Researcher: The catalytic cysteine of GlpE, a bacterial thiosulfate sulfurtransferase, sits in a loop at the site this antibody Fv faces.

Target: MSTFKHLSVDQAQQLLQDDNCQIVDIRDQQSYSLNHIEGATHLHNENVAGFVDAADKNAPLIVYCYHGNSSQGAAQYFANQGFAEVYSMDGGFEQWRQLYPSVSDN

Starting heavy and light chains: VH: EVQLQQSGAELVKPGASVKLSCTASGFTFIFYPIHWVKQRPEQGLEWIGRIFPYSGLTKYDPKFQGKATITADTSSNSAYLQLSSLTSEDTAVYYCSRSYEDEDPYYWGQGTLVTVSA VL: DIQMTQSPSSLSASLGGKVTITCKASQDIRNELAWYQHKPGKGPRLLIHYASYLEPGIPSRFSGSGSGRDYSFSISNLEPEDIATYYCLQSYSLSTFGGGTKLEIK

Co-folded model of the target and the binder:
Amino acid sequence: MSTFKHLSVDQAQQLLQDDNCQIVDIRDQQSYSLNHIEGATHLHNENVAGFVDAADKNAPLIVYCYHGNSSQGAAQYFANQGFAEVYSMDGGFEQWRQLYPSVSDN
Amino acid sequence: EVQLQQSGAELVKPGASVKLSCTASGFTFIFYPIHWVKQRPEQGLEWIGRIFPYSGLTKYDPKFQGKATITADTSSNSAYLQLSSLTSEDTAVYYCSRSYEDEDPYYWGQGTLVTVSA
Amino acid sequence: DIQMTQSPSSLSASLGGKVTITCKASQDIRNELAWYQHKPGKGPRLLIHYASYLEPGIPSRFSGSGSGRDYSFSISNLEPEDIATYYCLQSYSLSTFGGGTKLEIK
């Protein structure tokens, strides 16, 4: 049974330099719209199945939430769906935004 | 709108088991931990445990190990609390809750009264 | 596991006054402490998270402070709507409520 790995904010920034690294934001829509990591796909009930169906399951996947708690379980979910290399980002977006740039839909 | 709809009141006999439900809407159920909290008037609030619905991973307060079992069904957006070997000490209102920012309980169901009576 | 000792168990104060409630943890909880207001027939209401951060919509007369093992919660300019039972909750390791403080206004 595959499982996810932990990733620090600094390690996530490094990994995102790879062209094929995927990143998903599992926070509420309002939080994503206000501020999120550039390139992150917002996942929710209506699109999570489509994401799993379409994604390259051999490419690295970073999952983040607010503080890194919910993203651990979500990362395990994606590992169970066949993603070979899944990470949960410790510290979540709240730590990311203190150290690195972010973008807004607004 | 985030909503947690809990199952109705239960009247049960000592020694039996009961399973309470909490059905979620208005958020991405699989990504948020669901907490269960026990409320008795004279003992206040007690955190029972939480589940991450997507993986089924649970954590419990040691006082509820062996007493409580938390499960989730992602197809119905529902979490469950099963209480076993019921005694009068289990008479309480039980709340389910979702965190605001994946840490502290913020959104609450309406509560389910369980009464254990011979 | 972490024990939380909340004091006092009850208190009575005058309208317009100030009250302070304390919680002491059995070990350092790194500010992972929240304060809740609970009224009969309703679910608890989160007032303060991470020791001192006031939740949106909560009046500024509510405040929290502390670090390490020792935390305080205060209400100034007491109003009749403040009649409630107040709880701290640590979330550093599992979660543990304090014993509660019943506030009455005389």
């Amino acid at each position: 049974m595959s499982t996810f790995k932990h990733l620090s904010v600094d390690q996530a920034q490094q990994l995102l330099q790879d062209d094929n690294c995927q990143i998903v934001d599992i926070r509420d829509q309002q939080s994503y719209s206000l501020n999120h990591i550039e390139g992150a796909t917002h996942l929710h009930n209506e699109n999570v199945a489509g994401f799993v169906d379409a994604a390259d399951k051999n490419a690295p996947l970073i999952v983040y939430c607010y503080h890194g708690n919910s993203s651990q379980g979500a990362a395990q979910y994606f590992a169970n769906q066949g993603f070979a290399e899944v990470y949960s980002m410790d510290g979540g977006f709240e730590q990311w935004r203190q150290l690195y740039p972010s973008v807004s839909d607004n | 709108e985030v909503q947690l709809q809990q199952s109705g009141a239960e009247l049960v006999k000592p020694g039996a088991s009961v399973k309470l439900s909490c059905t979620a809407s208005g958020f991405t159920f699989i990504f948020y931990p669901i907490h269960w909290v026990k409320q008795r008037p004279e003992q206040g609030l007690e955190w029972i445990g939480r589940i991450f619905p997507y993986s089924g991973l649970t954590k419990y307060d040691p006082k509820f190990q062996g007493k409580a079992t938390i499960t989730a069904d992602t197809s119905s957006n529902s979490a469950y609390l099963q209480l076993s070997s019921l005694t009068s000490e289990d008479t309480a209102v039980y709340y389910c809750s979702r965190s605001y920012e994946d840490e502290d309980p913020y959104y609450w169901g309406q509560g389910t009264l369980v009464t254990v009576s011979a | 596991d972490i024990q939380m000792t909340q004091s006092p168990s009850s208190l009575s104060a005058s309208l317009g006054g100030k009250v302070t409630i304390t919680c002491k943890a059995s070990q350092d909880i790194r500010n992972e402490l929240a304060w809740y207001q609970h009224k009969p027939g309703k679910g608890p209401r989160l007032l303060i998270h991470y020791a001192s951060y006031l939740e949106p919509g909560i009046p500024s007369r509510f405040s929290g402070s502390g670090s390490g093992r020792d935390y305080s919660f205060s209400i100034s300019n007491l109003e009749p709507e403040d009649i409630a039972t107040y709880y701290c909750l640590q979330s550093y390791s599992l979660s543990t409520f304090g014993g509660g403080t019943k506030l009455e206004i005389k």

Modeller: Every structure and binding outcome here is computed, and none is measured. Numbering is sequential along each chain. Heavy CDR-H3 meets the loop following target Cys65, while CDR-H1 reaches a hydrophobic patch around target Val48 and Ala74.

Researcher: Claim: heavy Y32W, in CDR-H1, binds about as well as the parent sequence. True or false?

Modeller: True, as predicted. Tyr32 hydrogen-bonds to target Asp28 and rests against Tyr66. Tryptophan loses those bonds but touches both Tyr66 and Ser70, which may compensate. Tyrosine stays.

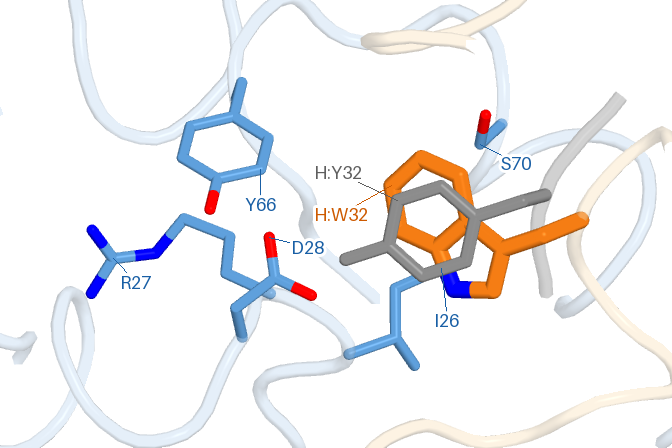
Heavy Y32W near target Asp28, Tyr66 and Ser70, with the old side chain gray, the new orange and target residues blue. The close-ups each come from a single predicted structure, whose polar contacts are dashed; the text counts only contacts that most of the models share.

Researcher: Characterise the outcome of heavy Y100L, in CDR-H3.

Modeller: Predicted binding is essentially unchanged. Tyrosine only grazes target Tyr66, while leucine packs against it, so a ring seems unnecessary here. The replacement is not kept.

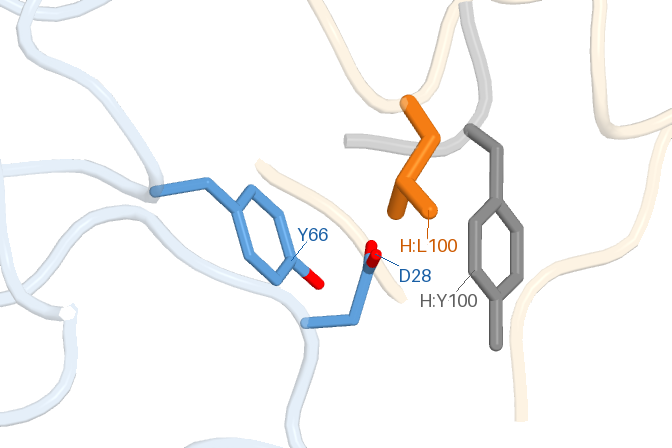
Heavy Y100L beside target Asp28 and Tyr66.

Researcher: Should heavy D102E, also in CDR-H3, go into affinity maturation?

Modeller: It is optional, with predicted binding unaffected. Aspartate packs and hydrogen-bonds at target Asn69 and Ser70; the longer glutamate has only a bond to Asn69. Those lost contacts apparently matter little. Aspartate remains.

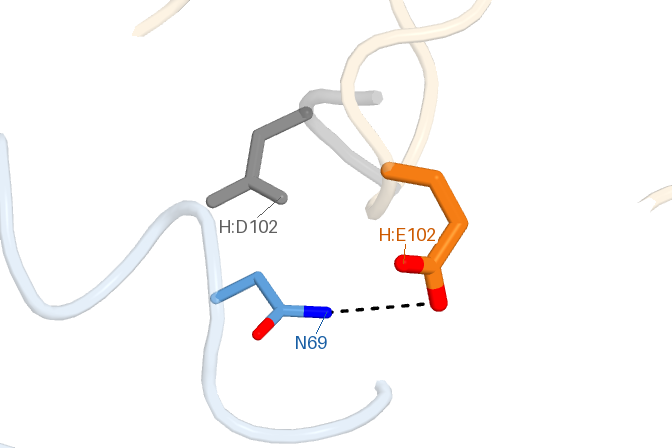
Heavy D102E near target Asn69, with the old binder overlaid on the new pose.

Researcher: How does heavy F31Y, in CDR-H1, affect the bound state?

Modeller: The modelled complex is destabilised. Phe31 nestles among target Ile26, Leu43, Val48 and Ala74, and the mutant has no reliable placement. Burying a hydroxyl among nonpolar side chains is probably costly, so phenylalanine stays.

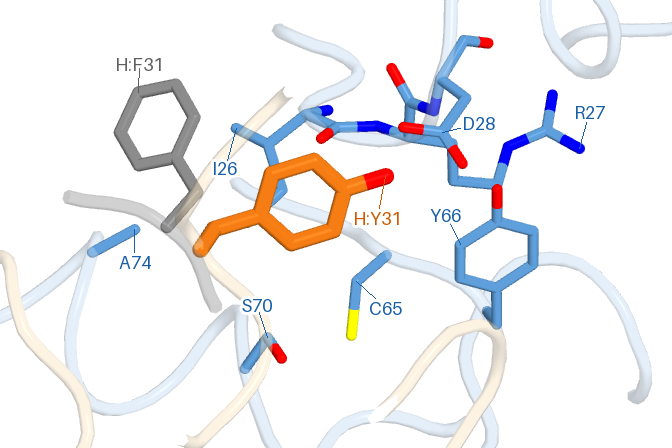
Heavy F31Y overlaid on the parent pose, near target Ile26, Ser70 and Ala74.

Researcher: With heavy S55A, in CDR-H2, would binding get stronger?

Modeller: No, it is expected to stay about the same. Serine brushes target Gly73 and alanine brushes Gln76, suggesting a peripheral position. The parent sequence stands.

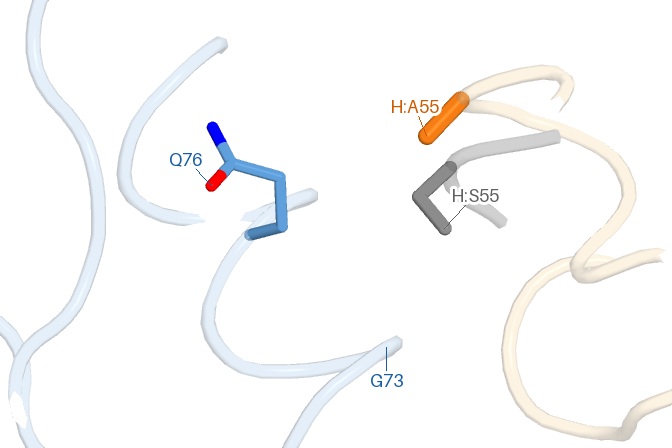
Heavy S55A near target Gly73 and Gln76.

Researcher: Does heavy E101D, in CDR-H3, bind more tightly or more loosely?

Modeller: More tightly, by prediction. Glutamate touches target Tyr66 and hydrogen-bonds to His67. Aspartate settles against Cys65, bonding to the backbone of His67, Gly68, Asn69 and Ser70, and to the Ser70 side chain. Backbone NH groups lining such a loop can cradle an anion, and the shorter side chain seems to place its carboxylate there. This becomes the parent sequence.

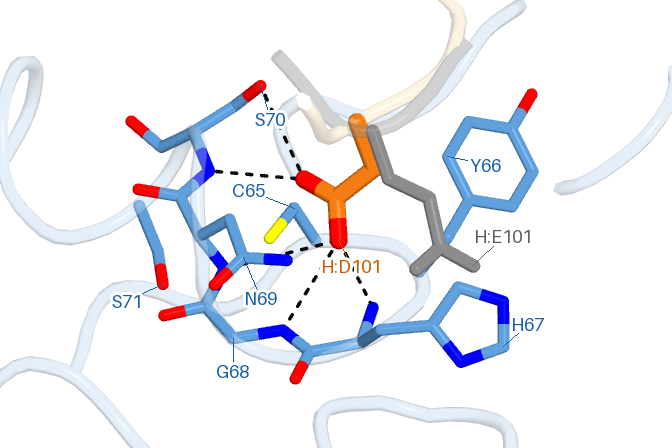
Heavy E101D at the target loop from Cys65 to Ser71, with the old binder overlaid on the new pose.

Researcher: Claim: heavy D101N and the parent sequence bind about equally. True or false?

Modeller: False; predicted binding is worse. Asparagine loses the whole hydrogen-bond network and merely skims target Tyr66 and His67. Heavy CDR-H1 also loses bonds to target Leu43 and Asn45. Since the two side chains are similar in size, charge probably matters. Aspartate stays.

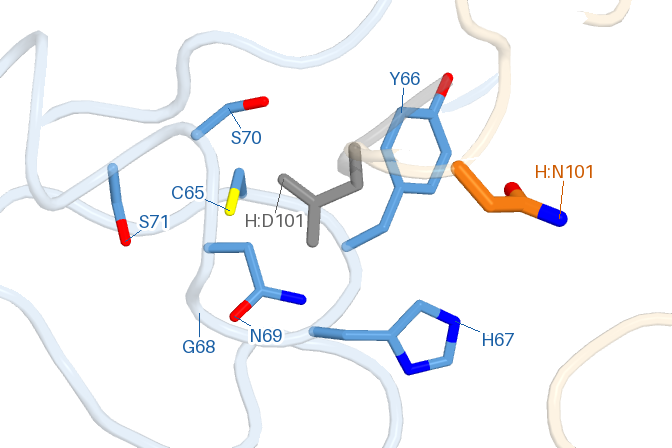
Heavy D101N beside target Cys65 through Ser71.

Researcher: Characterise heavy F31Y on the present parent sequence.

Modeller: Predicted binding is severely impaired. Phe31 now lies among target Ile26, Val48, Ala74, Tyr77 and Phe78, and tyrosine again yields no dependable pose. This pocket seems inhospitable to a hydroxyl, and the mutant is dropped.

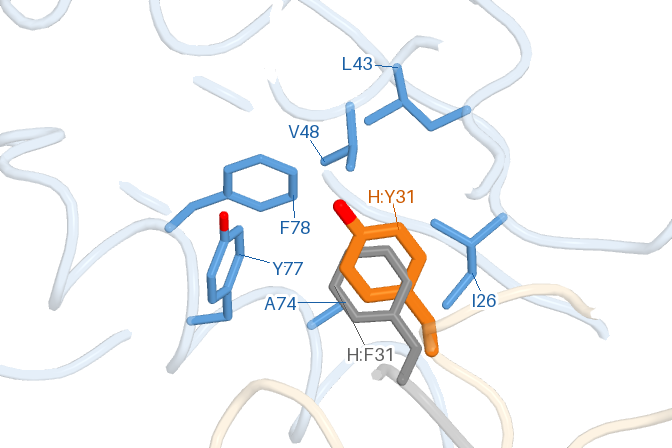
Heavy F31Y among target Ile26, Val48, Ala74, Tyr77 and Phe78.

Researcher: Should heavy D101P go into maturation?

Modeller: No, it is predicted to undermine binding. The mutant's placement is uncertain, but proline has no carboxylate to reproduce aspartate's bonds to the target loop, and it may also distort CDR-H3.

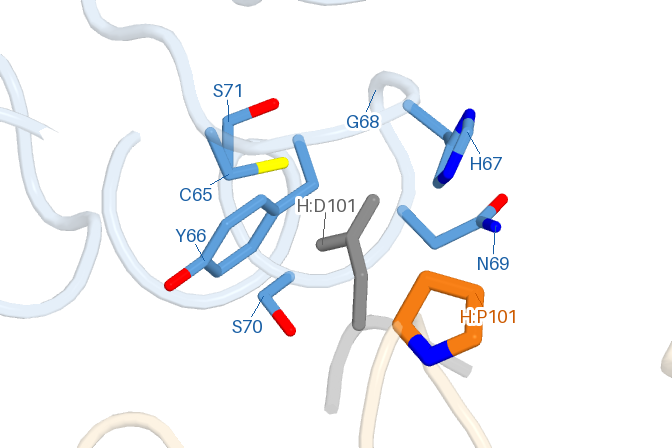
Heavy D101P overlaid on the parent pose, beside target Cys65 through Ser71.

Researcher: How do heavy Y54L, in CDR-H2, and heavy D102N together affect the bound state?

Modeller: Its predicted stability is about the same. Leu54 keeps tyrosine's packing against target Tyr77 but loses its hydrogen bond to Asn80. Heavy position 102 only grazes target Asn69 either way. Neither that bond nor this charge looks essential, though the effects could offset each other. Neither replacement is kept.

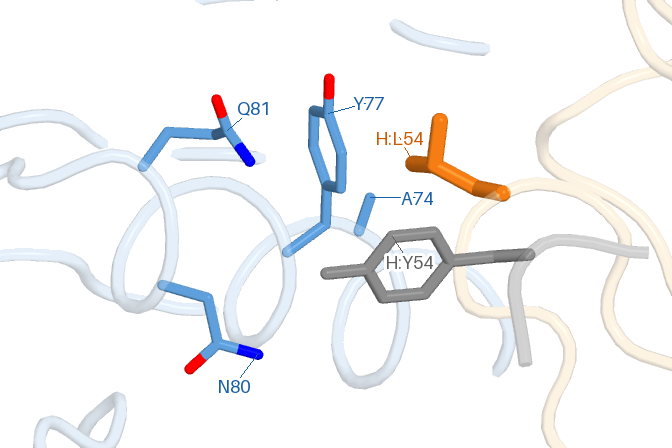
Heavy Y54L near target Tyr77 and Asn80.

Researcher: With heavy Y100R and light S95P, in CDR-L3, would binding get stronger?

Modeller: Yes, it is expected to strengthen. Arg100 leans on target Tyr66 as tyrosine does, and light position 95 has no persistent target contact before or after. Heavy Asp101 gains a bond to the target Tyr66 backbone, while CDR-H1 sheds some contacts. These shifts do not clearly explain the gain, and neither replacement can be credited alone. Both enter the parent sequence.

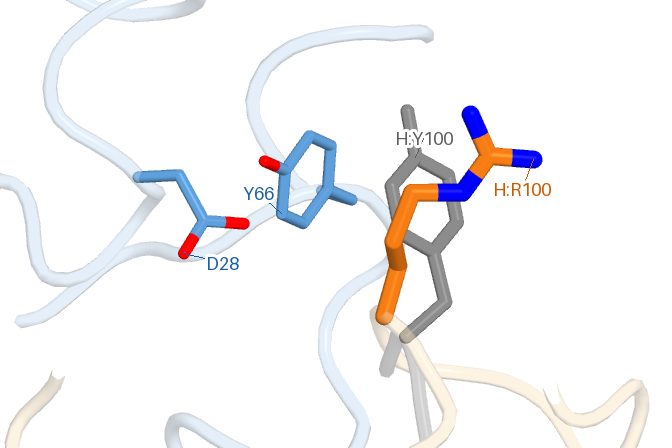
Heavy Y100R beside target Asp28 and Tyr66.

Researcher: Does heavy Y32F bind more tightly or more loosely?

Modeller: More tightly, in the prediction. In this parent sequence, Tyr32 hydrogen-bonds to the target Ile26 backbone; phenylalanine only brushes Ile26 and Ser70. However, heavy Phe31 gains a backbone bond to target Ser70, and heavy Tyr54 packs against target Gln76. Removing the hydroxyl may let these neighbours settle. The replacement is carried forward.

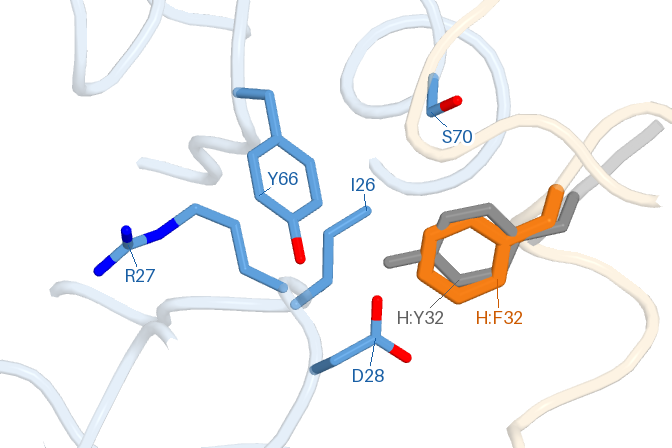
Heavy Y32F near target Ile26, Asp28 and Ser70.

Researcher: Claim: heavy T28L with heavy P33W, both in CDR-H1, matches the parent sequence. True or false?

Modeller: False; predicted binding is far worse. Thr28 hydrogen-bonds to the target Asn45 backbone, and Pro33 lightly touches Ser70. With no trustworthy pose, this mutant cannot show which bulkier residue is responsible. Both are discarded.

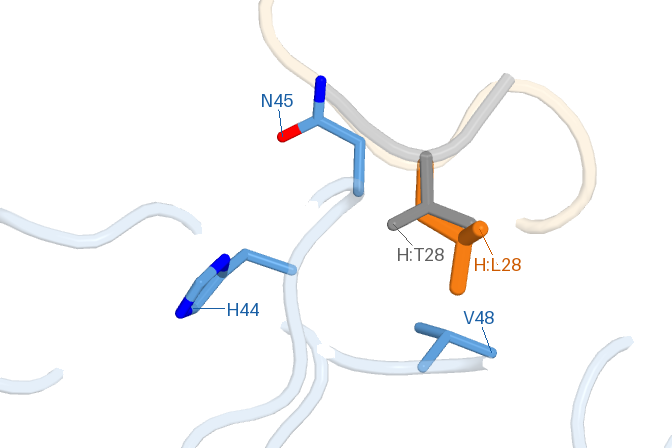
Heavy T28L overlaid on the parent pose, near target His44, Asn45 and Val48.

Researcher: Characterise heavy T28L alone.

Modeller: Predicted binding is again greatly impaired. Leucine trades threonine's hydrogen bond for packing against target Ile26, Leu43, His44 and Val48. Meanwhile, heavy Arg98 loses its salt bridge to target Asp28, and heavy Phe31 and Asp101 each lose a bond. The added bulk probably shifts the binder, so threonine stays.

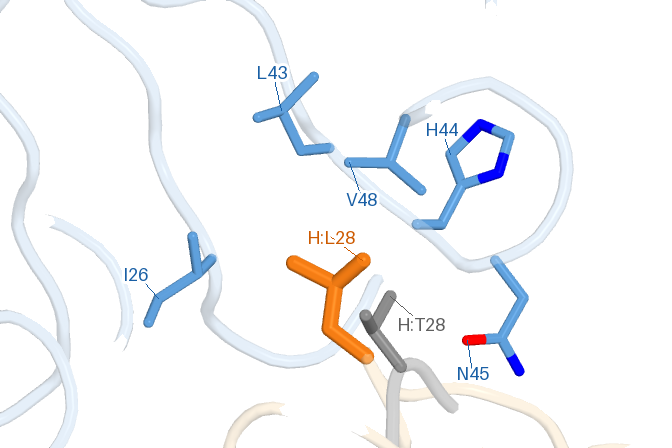
Heavy T28L among target Ile26, Leu43, His44, Asn45 and Val48.

Researcher: Should light E32K, in CDR-L1, go into maturation?

Modeller: No, it is expected to weaken binding. Neither side chain holds a target contact, yet heavy Phe31 loses its bond to target Ser70, and heavy Tyr54 leaves target Gln76. The charge reversal may act indirectly; the contacts do not show how.

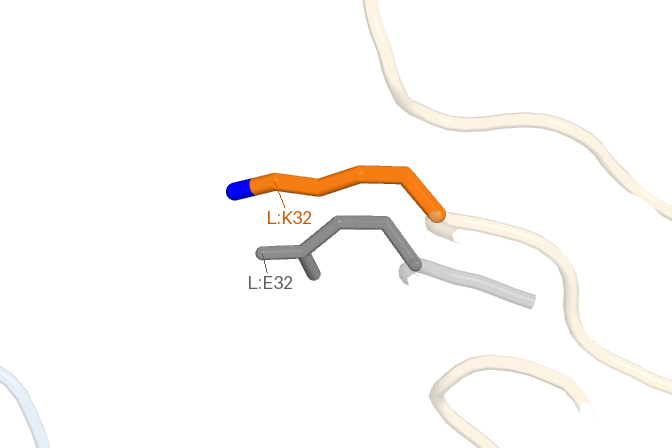
Light E32K, with no target residue close enough to draw.

Researcher: How do heavy T28L and heavy I30M, in CDR-H1, affect the bound state?

Modeller: The modelled complex is strongly destabilised. Met30 rests against target Tyr77, as isoleucine does. Leu28 touches target Val48 instead of bonding to Asn45, and the heavy Arg98 salt bridge disappears again. This resembles T28L alone, so methionine offers no evident rescue. Neither is kept.

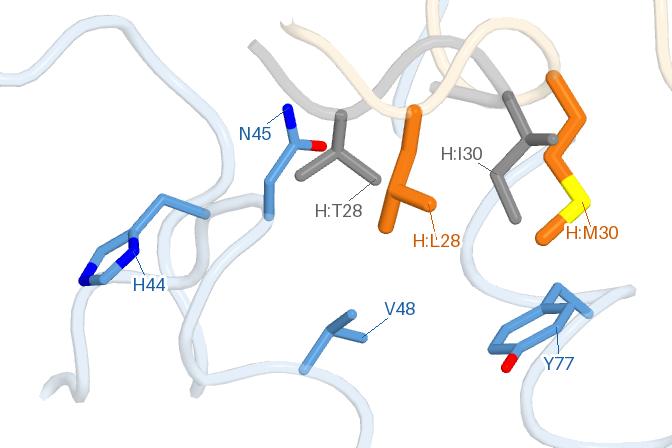
Heavy T28L and I30M near target Asn45, Val48 and Tyr77.

Researcher: With heavy F31L, would binding get stronger?

Modeller: No, it is predicted to weaken sharply. Phe31 contacts target Ile26, Val48, Ala74, Tyr77 and Phe78, whereas the mutant finds no convincing pose. Leucine is hydrophobic too, so the pocket probably needs the ring's size and flat shape. Phenylalanine stays.

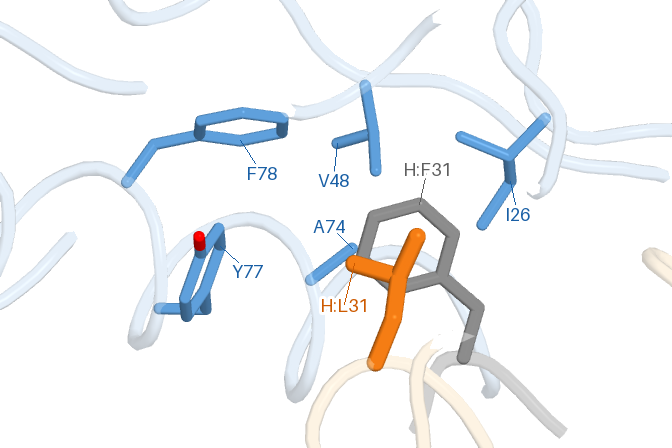
Heavy F31L among target Ile26, Val48, Ala74, Tyr77 and Phe78.

Researcher: Which design is best overall?

Modeller: The one carrying heavy Y32F, Y100R and E101D with light S95P. Its predicted binding is far better than the starting design's, although confidence in the interface is moderate.

Final sequences: VH: EVQLQQSGAELVKPGASVKLSCTASGFTFIFFPIHWVKQRPEQGLEWIGRIFPYSGLTKYDPKFQGKATITADTSSNSAYLQLSSLTSEDTAVYYCSRSRDDEDPYYWGQGTLVTVSA VL: DIQMTQSPSSLSASLGGKVTITCKASQDIRNELAWYQHKPGKGPRLLIHYASYLEPGIPSRFSGSGSGRDYSFSISNLEPEDIATYYCLQSYSLPTFGGGTKLEIK

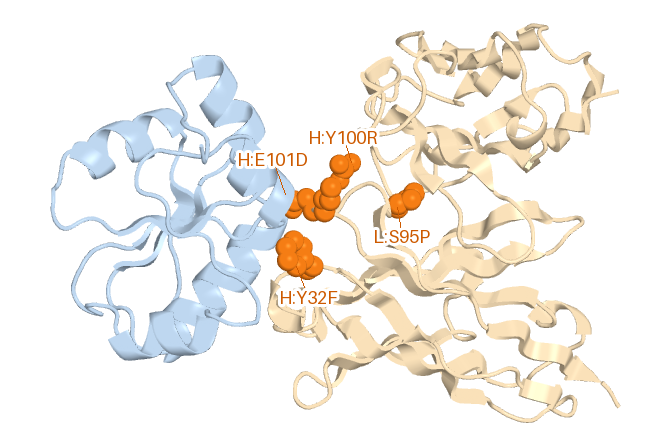
The final complex, with the target pale blue, the binder pale orange and side chains differing from the start as orange spheres.

Researcher: What does this target want from a binder?

Modeller: The predictions favor two heavy-chain anchors: Asp101, a short anionic side chain for the target's Cys65 loop, and Phe31, a nonpolar ring for the pocket between target Ile26 and Phe78. Supporting these, small, polar heavy Thr28 bonds to target Asn45, heavy Arg98 pairs with target Asp28, and heavy Ile30 and Tyr54 cover target Tyr77.

Phenylalanine is preferred over tyrosine at heavy 32, and heavy Arg100 and light Pro95 are supported only as a pair. Heavy 55 and 102 appear tolerant of conservative replacements. The predictions argue against lengthening or neutralising heavy Asp101, putting tyrosine or leucine at heavy 31, placing leucine at heavy 28, or reversing the charge at light 32.